# Substitutions in a minibinder against a bacterial putative pre-16S rRNA nuclease

Target, a putative pre-16S rRNA nuclease from bacteria (possibly one domain of it): MTGYIILDNFTKYNKKNLLAIDYGQKVIGLALFCPGRDPFPLPAGRIINKDEDQVIKDLQSFIDEEFVEVIILGIPHLLDGTVTKMTIKMLDFGTNLKANFPTLEVVYQDETLTTFEAEDRMKKDPRYNFKVNPKEIDALSAVIILEDFIGKK

Starting binder, 70 residues: MSEKREKYFKKARERIGPLFYEAKSLEELEAIANRFLRQAIESGNPDKIEAIKELYEEVKEEFLKLLKNQ

Co-folded model of the target and the binder:
Amino acid sequence: MTGYIILDNFTKYNKKNLLAIDYGQKVIGLALFCPGRDPFPLPAGRIINKDEDQVIKDLQSFIDEEFVEVIILGIPHLLDGTVTKMTIKMLDFGTNLKANFPTLEVVYQDETLTTFEAEDRMKKDPRYNFKVNPKEIDALSAVIILEDFIGKK
Amino acid sequence: MSEKREKYFKKARERIGPLFYEAKSLEELEAIANRFLRQAIESGNPDKIEAIKELYEEVKEEFLKLLKNQ
Repeated sequence: MTGYIILDNFTKYNKKNLLAIDYGQKVIGLALFCPGRDPFPLPAGRIINKDEDQVIKDLQSFIDEEFVEVIILGIPHLLDGTVTKMTIKMLDFGTNLKANFPTLEVVYQDETLTTFEAEDRMKKDPRYNFKVNPKEIDALSAVIILEDFIGKK
Repeated sequence: MSEKREKYFKKARERIGPLFYEAKSLEELEAIANRFLRQAIESGNPDKIEAIKELYEEVKEEFLKLLKNQ
């Protein structure tokens, strides 16, 4: 027996088109990845979060164009497990996603402090001139959600 | 082919084309196509539906040629 394979998300979702969503109050960040096809997750822009019906329409267009099969929605948790108002809003958004995209799988990913990690990454990366770029931070946060999702065992 | 259908064909080739080229049988090719057709039909997107069908027929033709060379 060549080893005992533990089903991780890279294997479970291999060759599926994944969309990670970083749901923010003002802006929703997007990232795409197909494990086993793409070398790494890529930022995929952002959507203005002003009207949830319009957000759903924008997502439907994006999902159609990119052949998305699985949505990974980042959900922050406090260290003690306490649920915040923002966490509740993000869970409500997840319910709305499932209702509007019934053929898609929606998976939650625990992502506390993804914005902080994105800022730190930009400050250490020559591709971002070692500076935080407010226009790209939300999409990079979605990339981090995807990286955590596929890298966890 | 309409401009919108051509857009979806290019995207289908990019996003699902590699899955088709890994298929080992006609049954697998058809299953891949149906996997994405289900979503396109439910979204009510006729240009995407036709793009998926067109890509499937192109790949199927290539696959059948390989079988004849065996």

All structures and binding outcomes here are computed, and none has been measured.

## Round 1: A to M at position 12

Binder A12, in helix 1, rests against target F67. The substitution is predicted to be harmful. No reliable binding mode emerges, perhaps because methionine is too long for the space beside the ring.

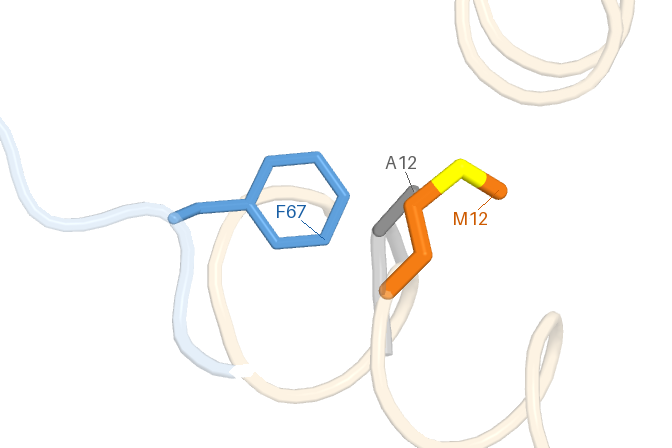
A to M at position 12 beside target F67, with the old side chain gray, the new one orange and target residues blue. Dashes in these pictures mark polar contacts in a single prediction; the text goes by what most predictions agree on, which may be fewer bonds.

## Round 2: E to D at position 22

Binder E22, in helix 1, forms a salt bridge with target K15. Shortening it is predicted to be harmless. Aspartate keeps the bridge, so either acid seems able to reach the flexible lysine. The parent sequence retains E22.

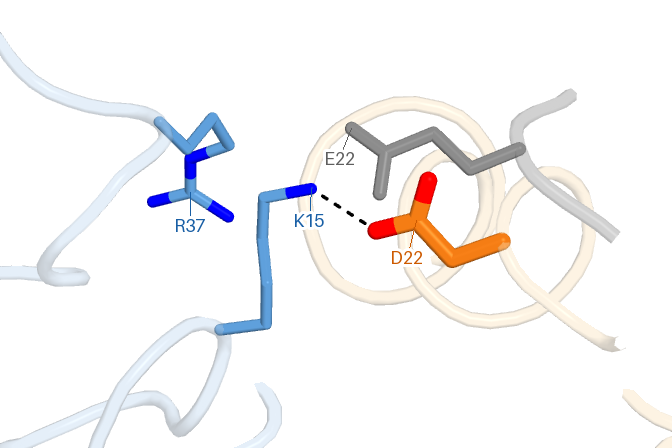
E to D at position 22, with target K15 and R37.

## Round 3: E to Q at position 42, S to E at position 43

In binder helix 2, E42 lies against target T103, while S43 grazes target Q60 and D64. Predicted affinity falls sharply, and the binder cannot be placed with confidence. A new acid near target D64 could be repelled, though either substitution may be responsible.

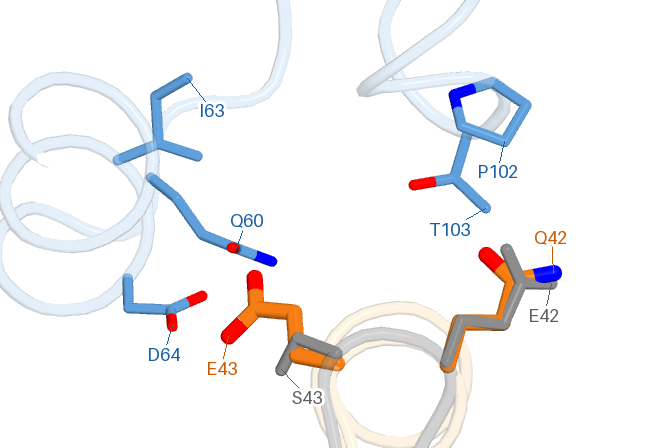
E to Q at position 42 and S to E at position 43, overlaid on the parent pose, with target Q60, D64 and T103.

## Round 4: L to W at position 19, R to Y at position 35

Binder L19 in helix 1 touches target K15. Binder R35 in helix 2 hydrogen-bonds to that lysine's backbone and forms a salt bridge with target E69. The pair is predicted to be very harmful. The docking becomes uncertain, possibly because two bulky rings crowd the target's K15 loop.

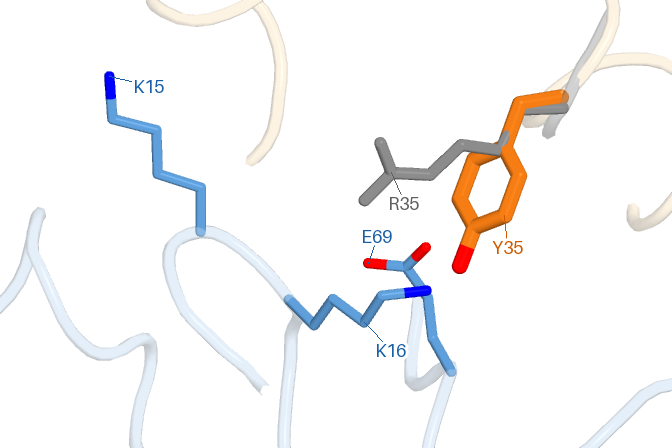
R to Y at position 35, overlaid on the parent pose, with target K15, K16 and E69.

## Round 5: Y to K at position 8, L to D at position 19

In helix 1, binder Y8 lies across target D64 and E65, and binder L19 meets target K15. Predicted affinity falls, with no dependable pose. Both new charges look complementary to their neighbours, but they may not repay the loss of aromatic and aliphatic packing.

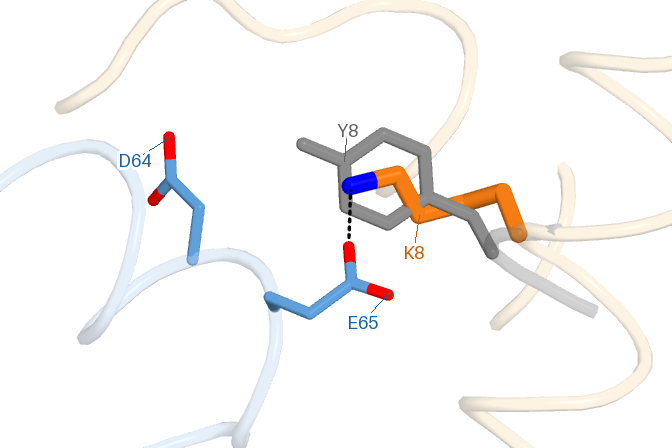
Y to K at position 8, with target D64 and E65.

## Round 6: Q to I at position 39

Binder Q39, in helix 2, contacts target L104. This substitution is predicted to be helpful. Isoleucine keeps that contact and adds target E69, and its branched hydrocarbon probably suits the leucine and the glutamate's nonpolar stem better than an amide does. I39 joins the parent sequence.

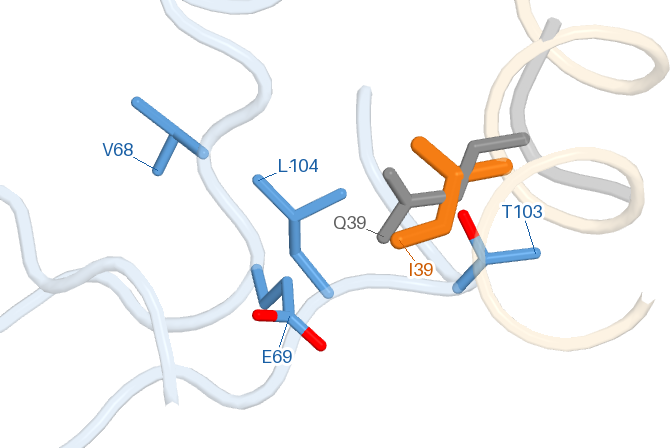
Q to I at position 39, with target E69 and L104.

## Round 7: L to V at position 19, R to E at position 35

Binder L19 leans on target K15, while binder R35 bonds to the K15 backbone and pairs with target E69. Together the substitutions are predicted to be harmless, and the parent sequence stays.

V19 only brushes target K15, and E35 has no lasting partner. Binder F36 loses target F67, binder I39 loses target E69, and binder K48 loses its hydrogen bond to the target D64 backbone. Binder R15 gains a backbone hydrogen bond to target N17. These contacts do not explain the unchanged prediction, but R35 appears dispensable here.

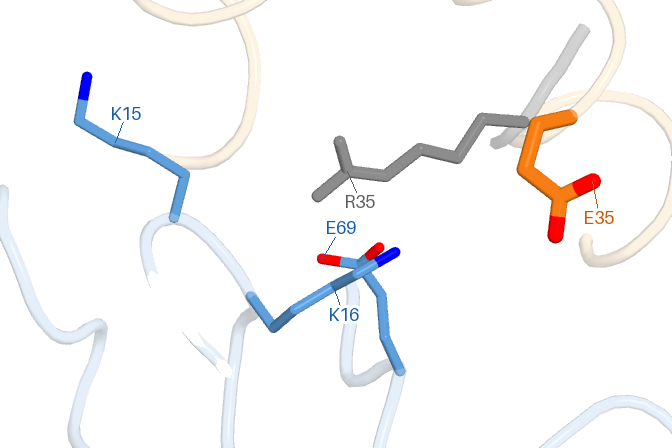
R to E at position 35, with target K15, K16 and E69.

## Round 8: E to Q at position 22, I to V at position 39

Binder E22 pairs with target K15, and binder I39 sits against target E69 and L104. Predicted affinity falls steeply. No convincing complex forms in the model, which could reflect the missing charge, the smaller hydrophobic side chain, or both.

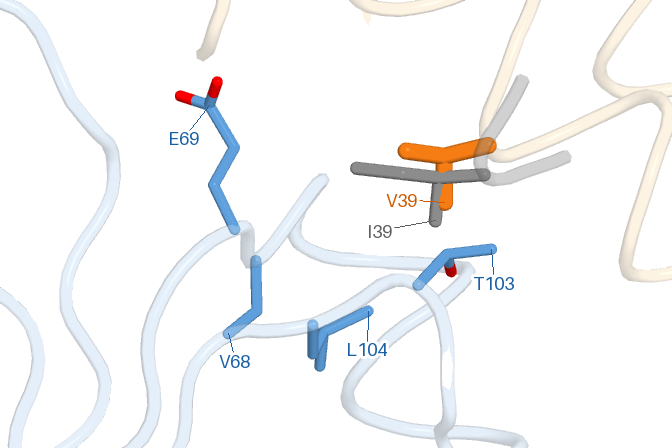
I to V at position 39, with target E69 and L104.

## Round 9: A to G at position 12, F to M at position 20

In helix 1, binder A12 touches target F67, while binder F20 has no persistent target contact. Predicted affinity rises, and both substitutions are carried forward. G12 hardly meets the ring, M20 makes no stable contact, and binder R15 gains a backbone hydrogen bond to target N17. Removing the methyl group may let the helix settle better, though this round cannot divide the credit.

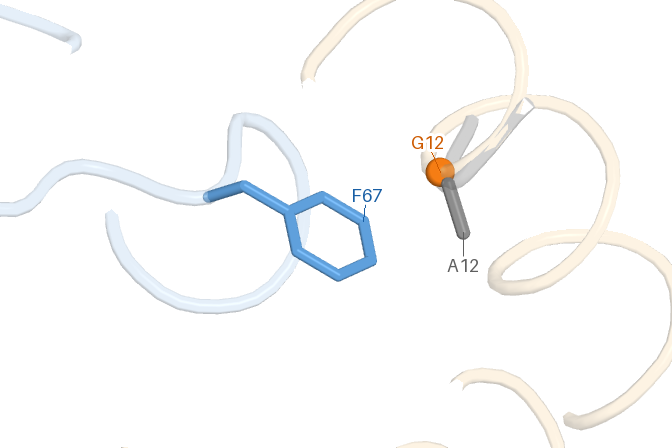
A to G at position 12, with target F67.

## Round 10: I to V at position 16, G to M at position 17

Binder I16 contacts target F67, and its helix 1 neighbour G17 has no regular target partner. The combination is predicted to be helpful and enters the parent sequence. V16 still meets the ring, and M17 gains no partner, so the contacts offer no explanation. Valine might fit more comfortably, or methionine might stabilise the helix.

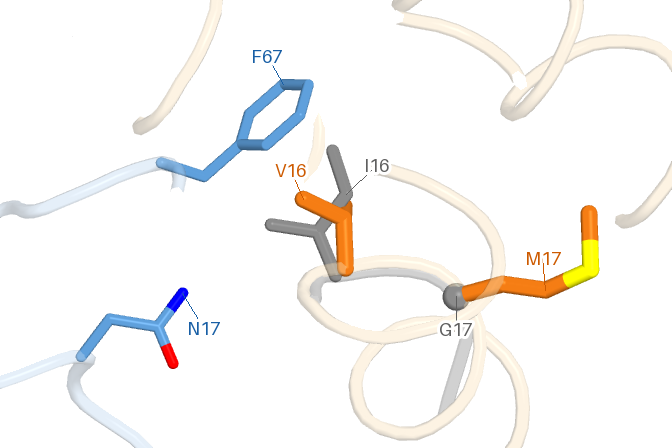
I to V at position 16 and G to M at position 17, with target N17 and F67.

## Round 11: G to A at position 12

Binder G12 makes only glancing contact with target F67. Restoring alanine is predicted to be harmful, so glycine stays. Both A12 and binder K11 now press against the ring, yet the added contact brings no benefit. This isolates position 12 and suggests that even a methyl group hinders the fit.

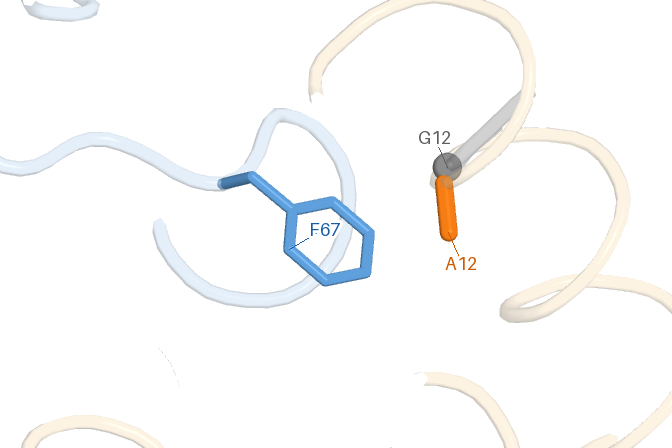
G to A at position 12, with target F67.

## Round 12: E to L at position 42

In the parent sequence, binder E42 now lies against target P102 and T103. With leucine, predicted affinity falls. L42 keeps T103 but loses P102, so a longer, polar side chain may suit this target loop better.

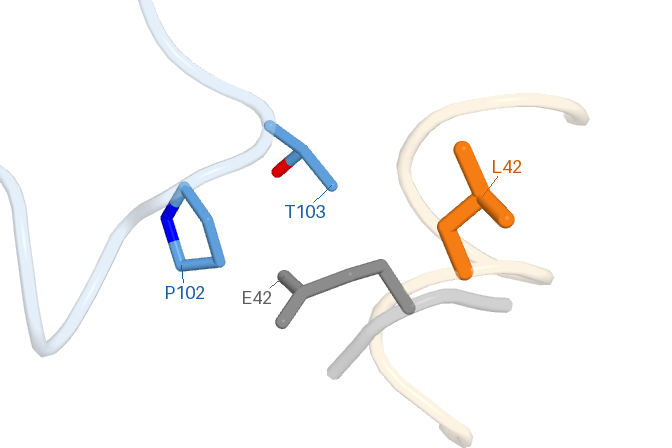
E to L at position 42, with target P102 and T103.

## Round 13: R to Y at position 15

Binder R15, in helix 1, forms a salt bridge with target E66, hydrogen-bonds to its backbone and lies against E66 and F67. It also makes backbone hydrogen bonds with target N17 and R37, despite R37's like charge. Tyrosine is predicted to be very harmful. The pose is left unresolved, probably because a neutral, rigid ring cannot reproduce arginine's network.

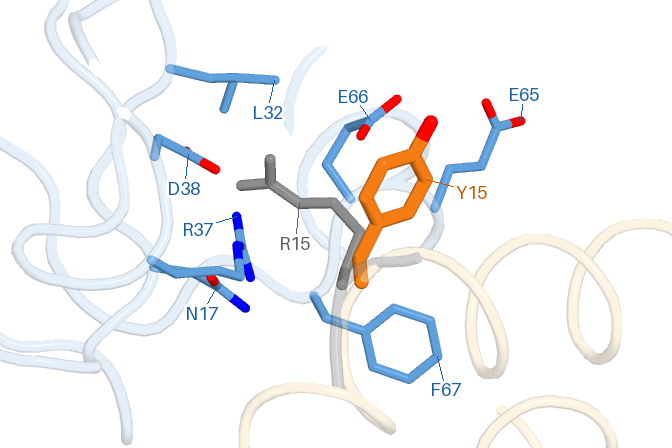
R to Y at position 15, overlaid on the parent pose, with target N17, R37, E66 and F67.

## Round 14: K to I at position 7, F to K at position 36

Binder K7 in helix 1 contacts target E65 and forms a salt bridge with it. Binder F36 in helix 2 rests on target F67 and E69. Predicted affinity falls a long way. The binder adopts a different pose, with I7 lacking a stable partner and K36 pairing with target E66. That new bridge apparently cannot replace the original bridge and aromatic packing.

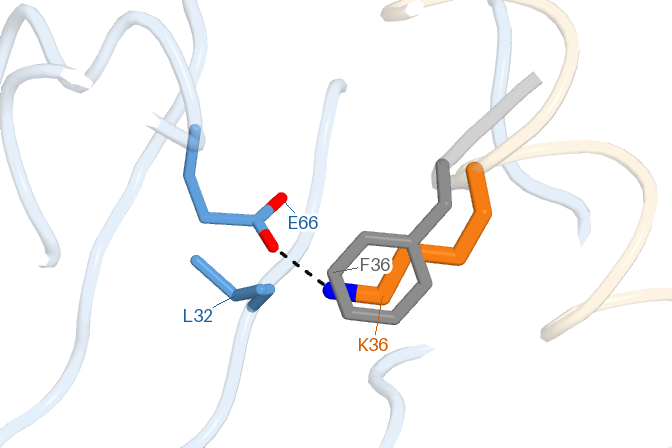
F to K at position 36, with the old binder overlaid on the new pose, beside target L32 and E66.

## Round 15: R to Y at position 15, I to R at position 39

Binder R15 links target N17, R37, E66 and F67, while binder I39 meets target E69 and L104. The substitutions are predicted to be severely harmful, and no trustworthy pose results. Y15 alone has a similar effect, so this shows only that R39 does not rescue it.

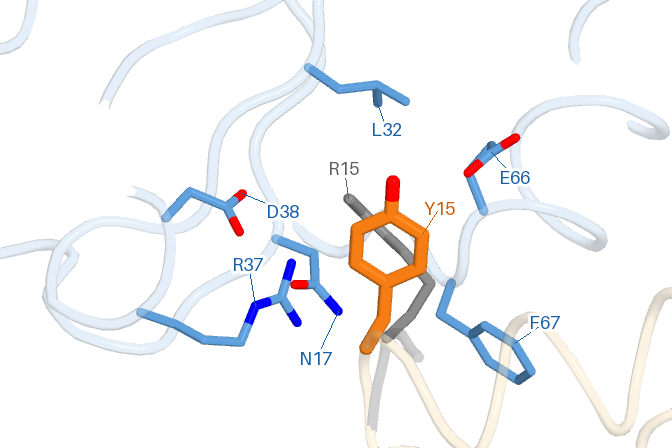
R to Y at position 15, with target N17, R37, E66 and F67.

## Round 16: E to Y at position 42

Binder E42 sits against target P102 and T103. A large fall in predicted affinity follows the substitution. The model finds no firm placement, and the ring may be too bulky here. As with leucine, losing the carboxylate could also matter.

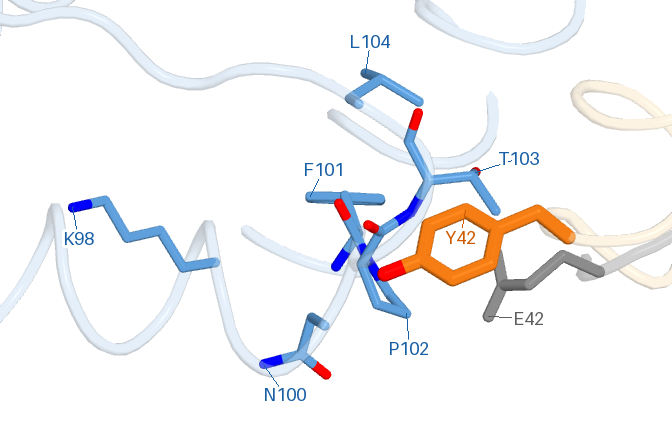
E to Y at position 42, overlaid on the parent pose, with target P102, T103 and L104.

## Round 17: L to E at position 19, I to L at position 39

Binder L19 now touches target K15 and R37, and binder I39 touches target E69 and L104. This pair is predicted to be strongly harmful.

E19 keeps K15 without forming a salt bridge and loses R37, while L39 adds target T103. Binder K11, R15 and R35 gain contact with target F67, N17 and K16 respectively, but R35 loses its hydrogen bond to the target K15 backbone. A poorly paired charge at 19 or an altered shape at 39 may outweigh the extra packing.

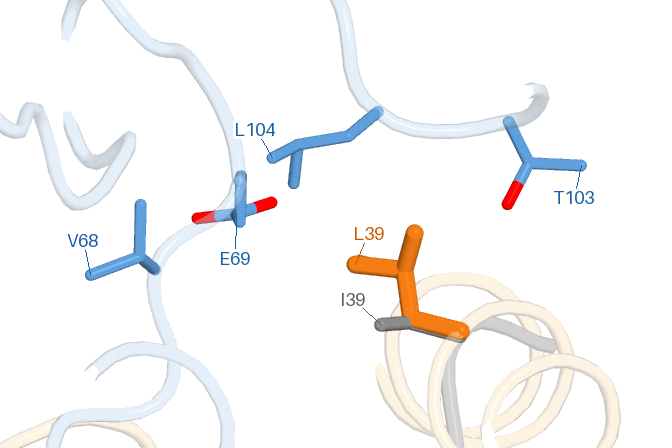
I to L at position 39, with target E69, T103 and L104.

## Round 18: R to N at position 15, E to A at position 42

Binder R15 engages target E66 and its surroundings, and binder E42 contacts target P102 and T103. Predicted affinity falls markedly, leaving the binding mode in doubt. Both replacements are shorter and uncharged, and each plausibly contributes, since other substitutions at these positions are unfavorable on their own.

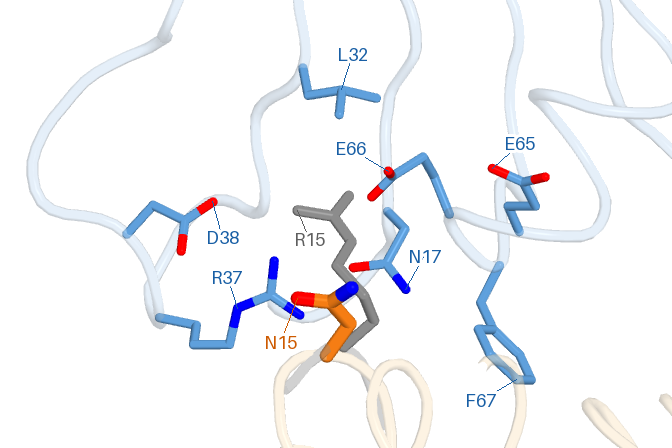
R to N at position 15, overlaid on the parent pose, with target N17, R37, E66 and F67.

## Round 19: G to M at position 12, V to A at position 16

Binder G12 skims target F67, while binder V16 rests against it. The result is predicted to be very harmful, with no credible pose. Methionine probably crowds the ring, as suspected in round 1, and alanine may be too short to support it.

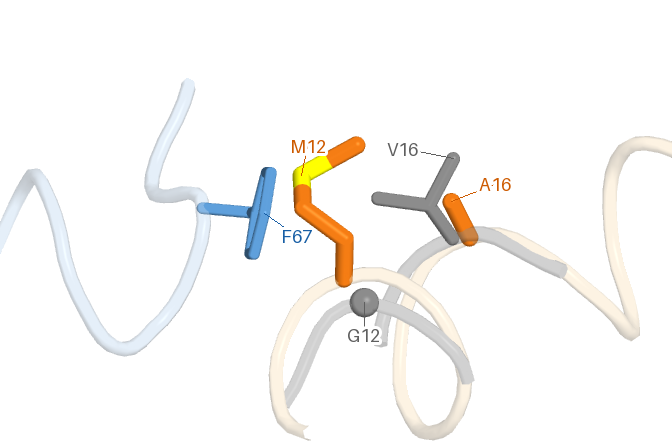
G to M at position 12 and V to A at position 16, overlaid on the parent pose, with target F67.

## The final design

The best design overall comes from round 10 and carries G12, V16, M17, M20 and I39. Its predicted affinity is far above that of the start, and its interface is modelled with confidence.

Final sequence: MSEKREKYFKKGRERVMPLMYEAKSLEELEAIANRFLRIAIESGNPDKIEAIKELYEEVKEEFLKLLKNQ

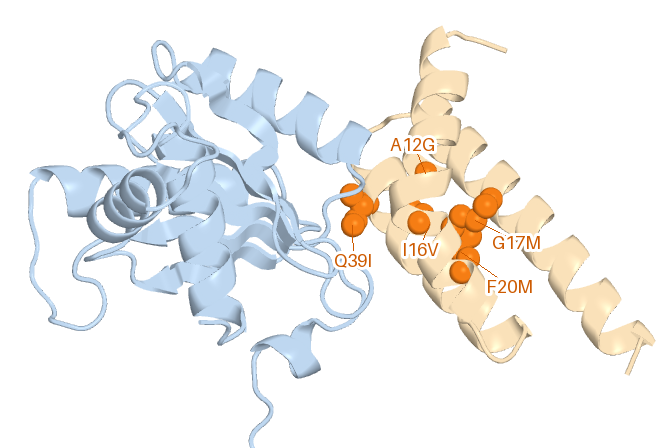
The whole final complex, with the target pale blue, the binder pale orange and side chains that differ from the start as orange spheres.

## What this target wants from a binder

The predictions favor a close fit around target F67, supplied by binder V16, F36 and I52 and the stems of R15 and K48. Position 12 does best as glycine, with alanine and methionine both unfavorable. Binder M17 and M20 make no lasting target contact, and their individual value is unknown.

The target's acidic D64 to E66 stretch is met by basic binder residues: K48 pairs with D64, K7 with E65, and K11 and R15 with E66. Binder Y8 adds packing, and N45 hydrogen-bonds to target D64. Among these, only R15 is tested alone, and the predictions strongly favor it over tyrosine.

Elsewhere they favor isoleucine at binder position 39, against target E69 and L104, and glutamate at 42, against target P102 and T103. Near target K15, either acid serves at binder position 22. Position 19 appears to suit a modest aliphatic side chain, and the R35 salt bridge seems optional, though both inferences rest on paired substitutions.

The predictions argue against any added bulk at binder position 12, against replacing R15, and against leucine or tyrosine at 42. More tentatively, they disfavor an acid at 19 and the loss of F36. Extra contacts alone do not ensure higher predicted affinity on this surface.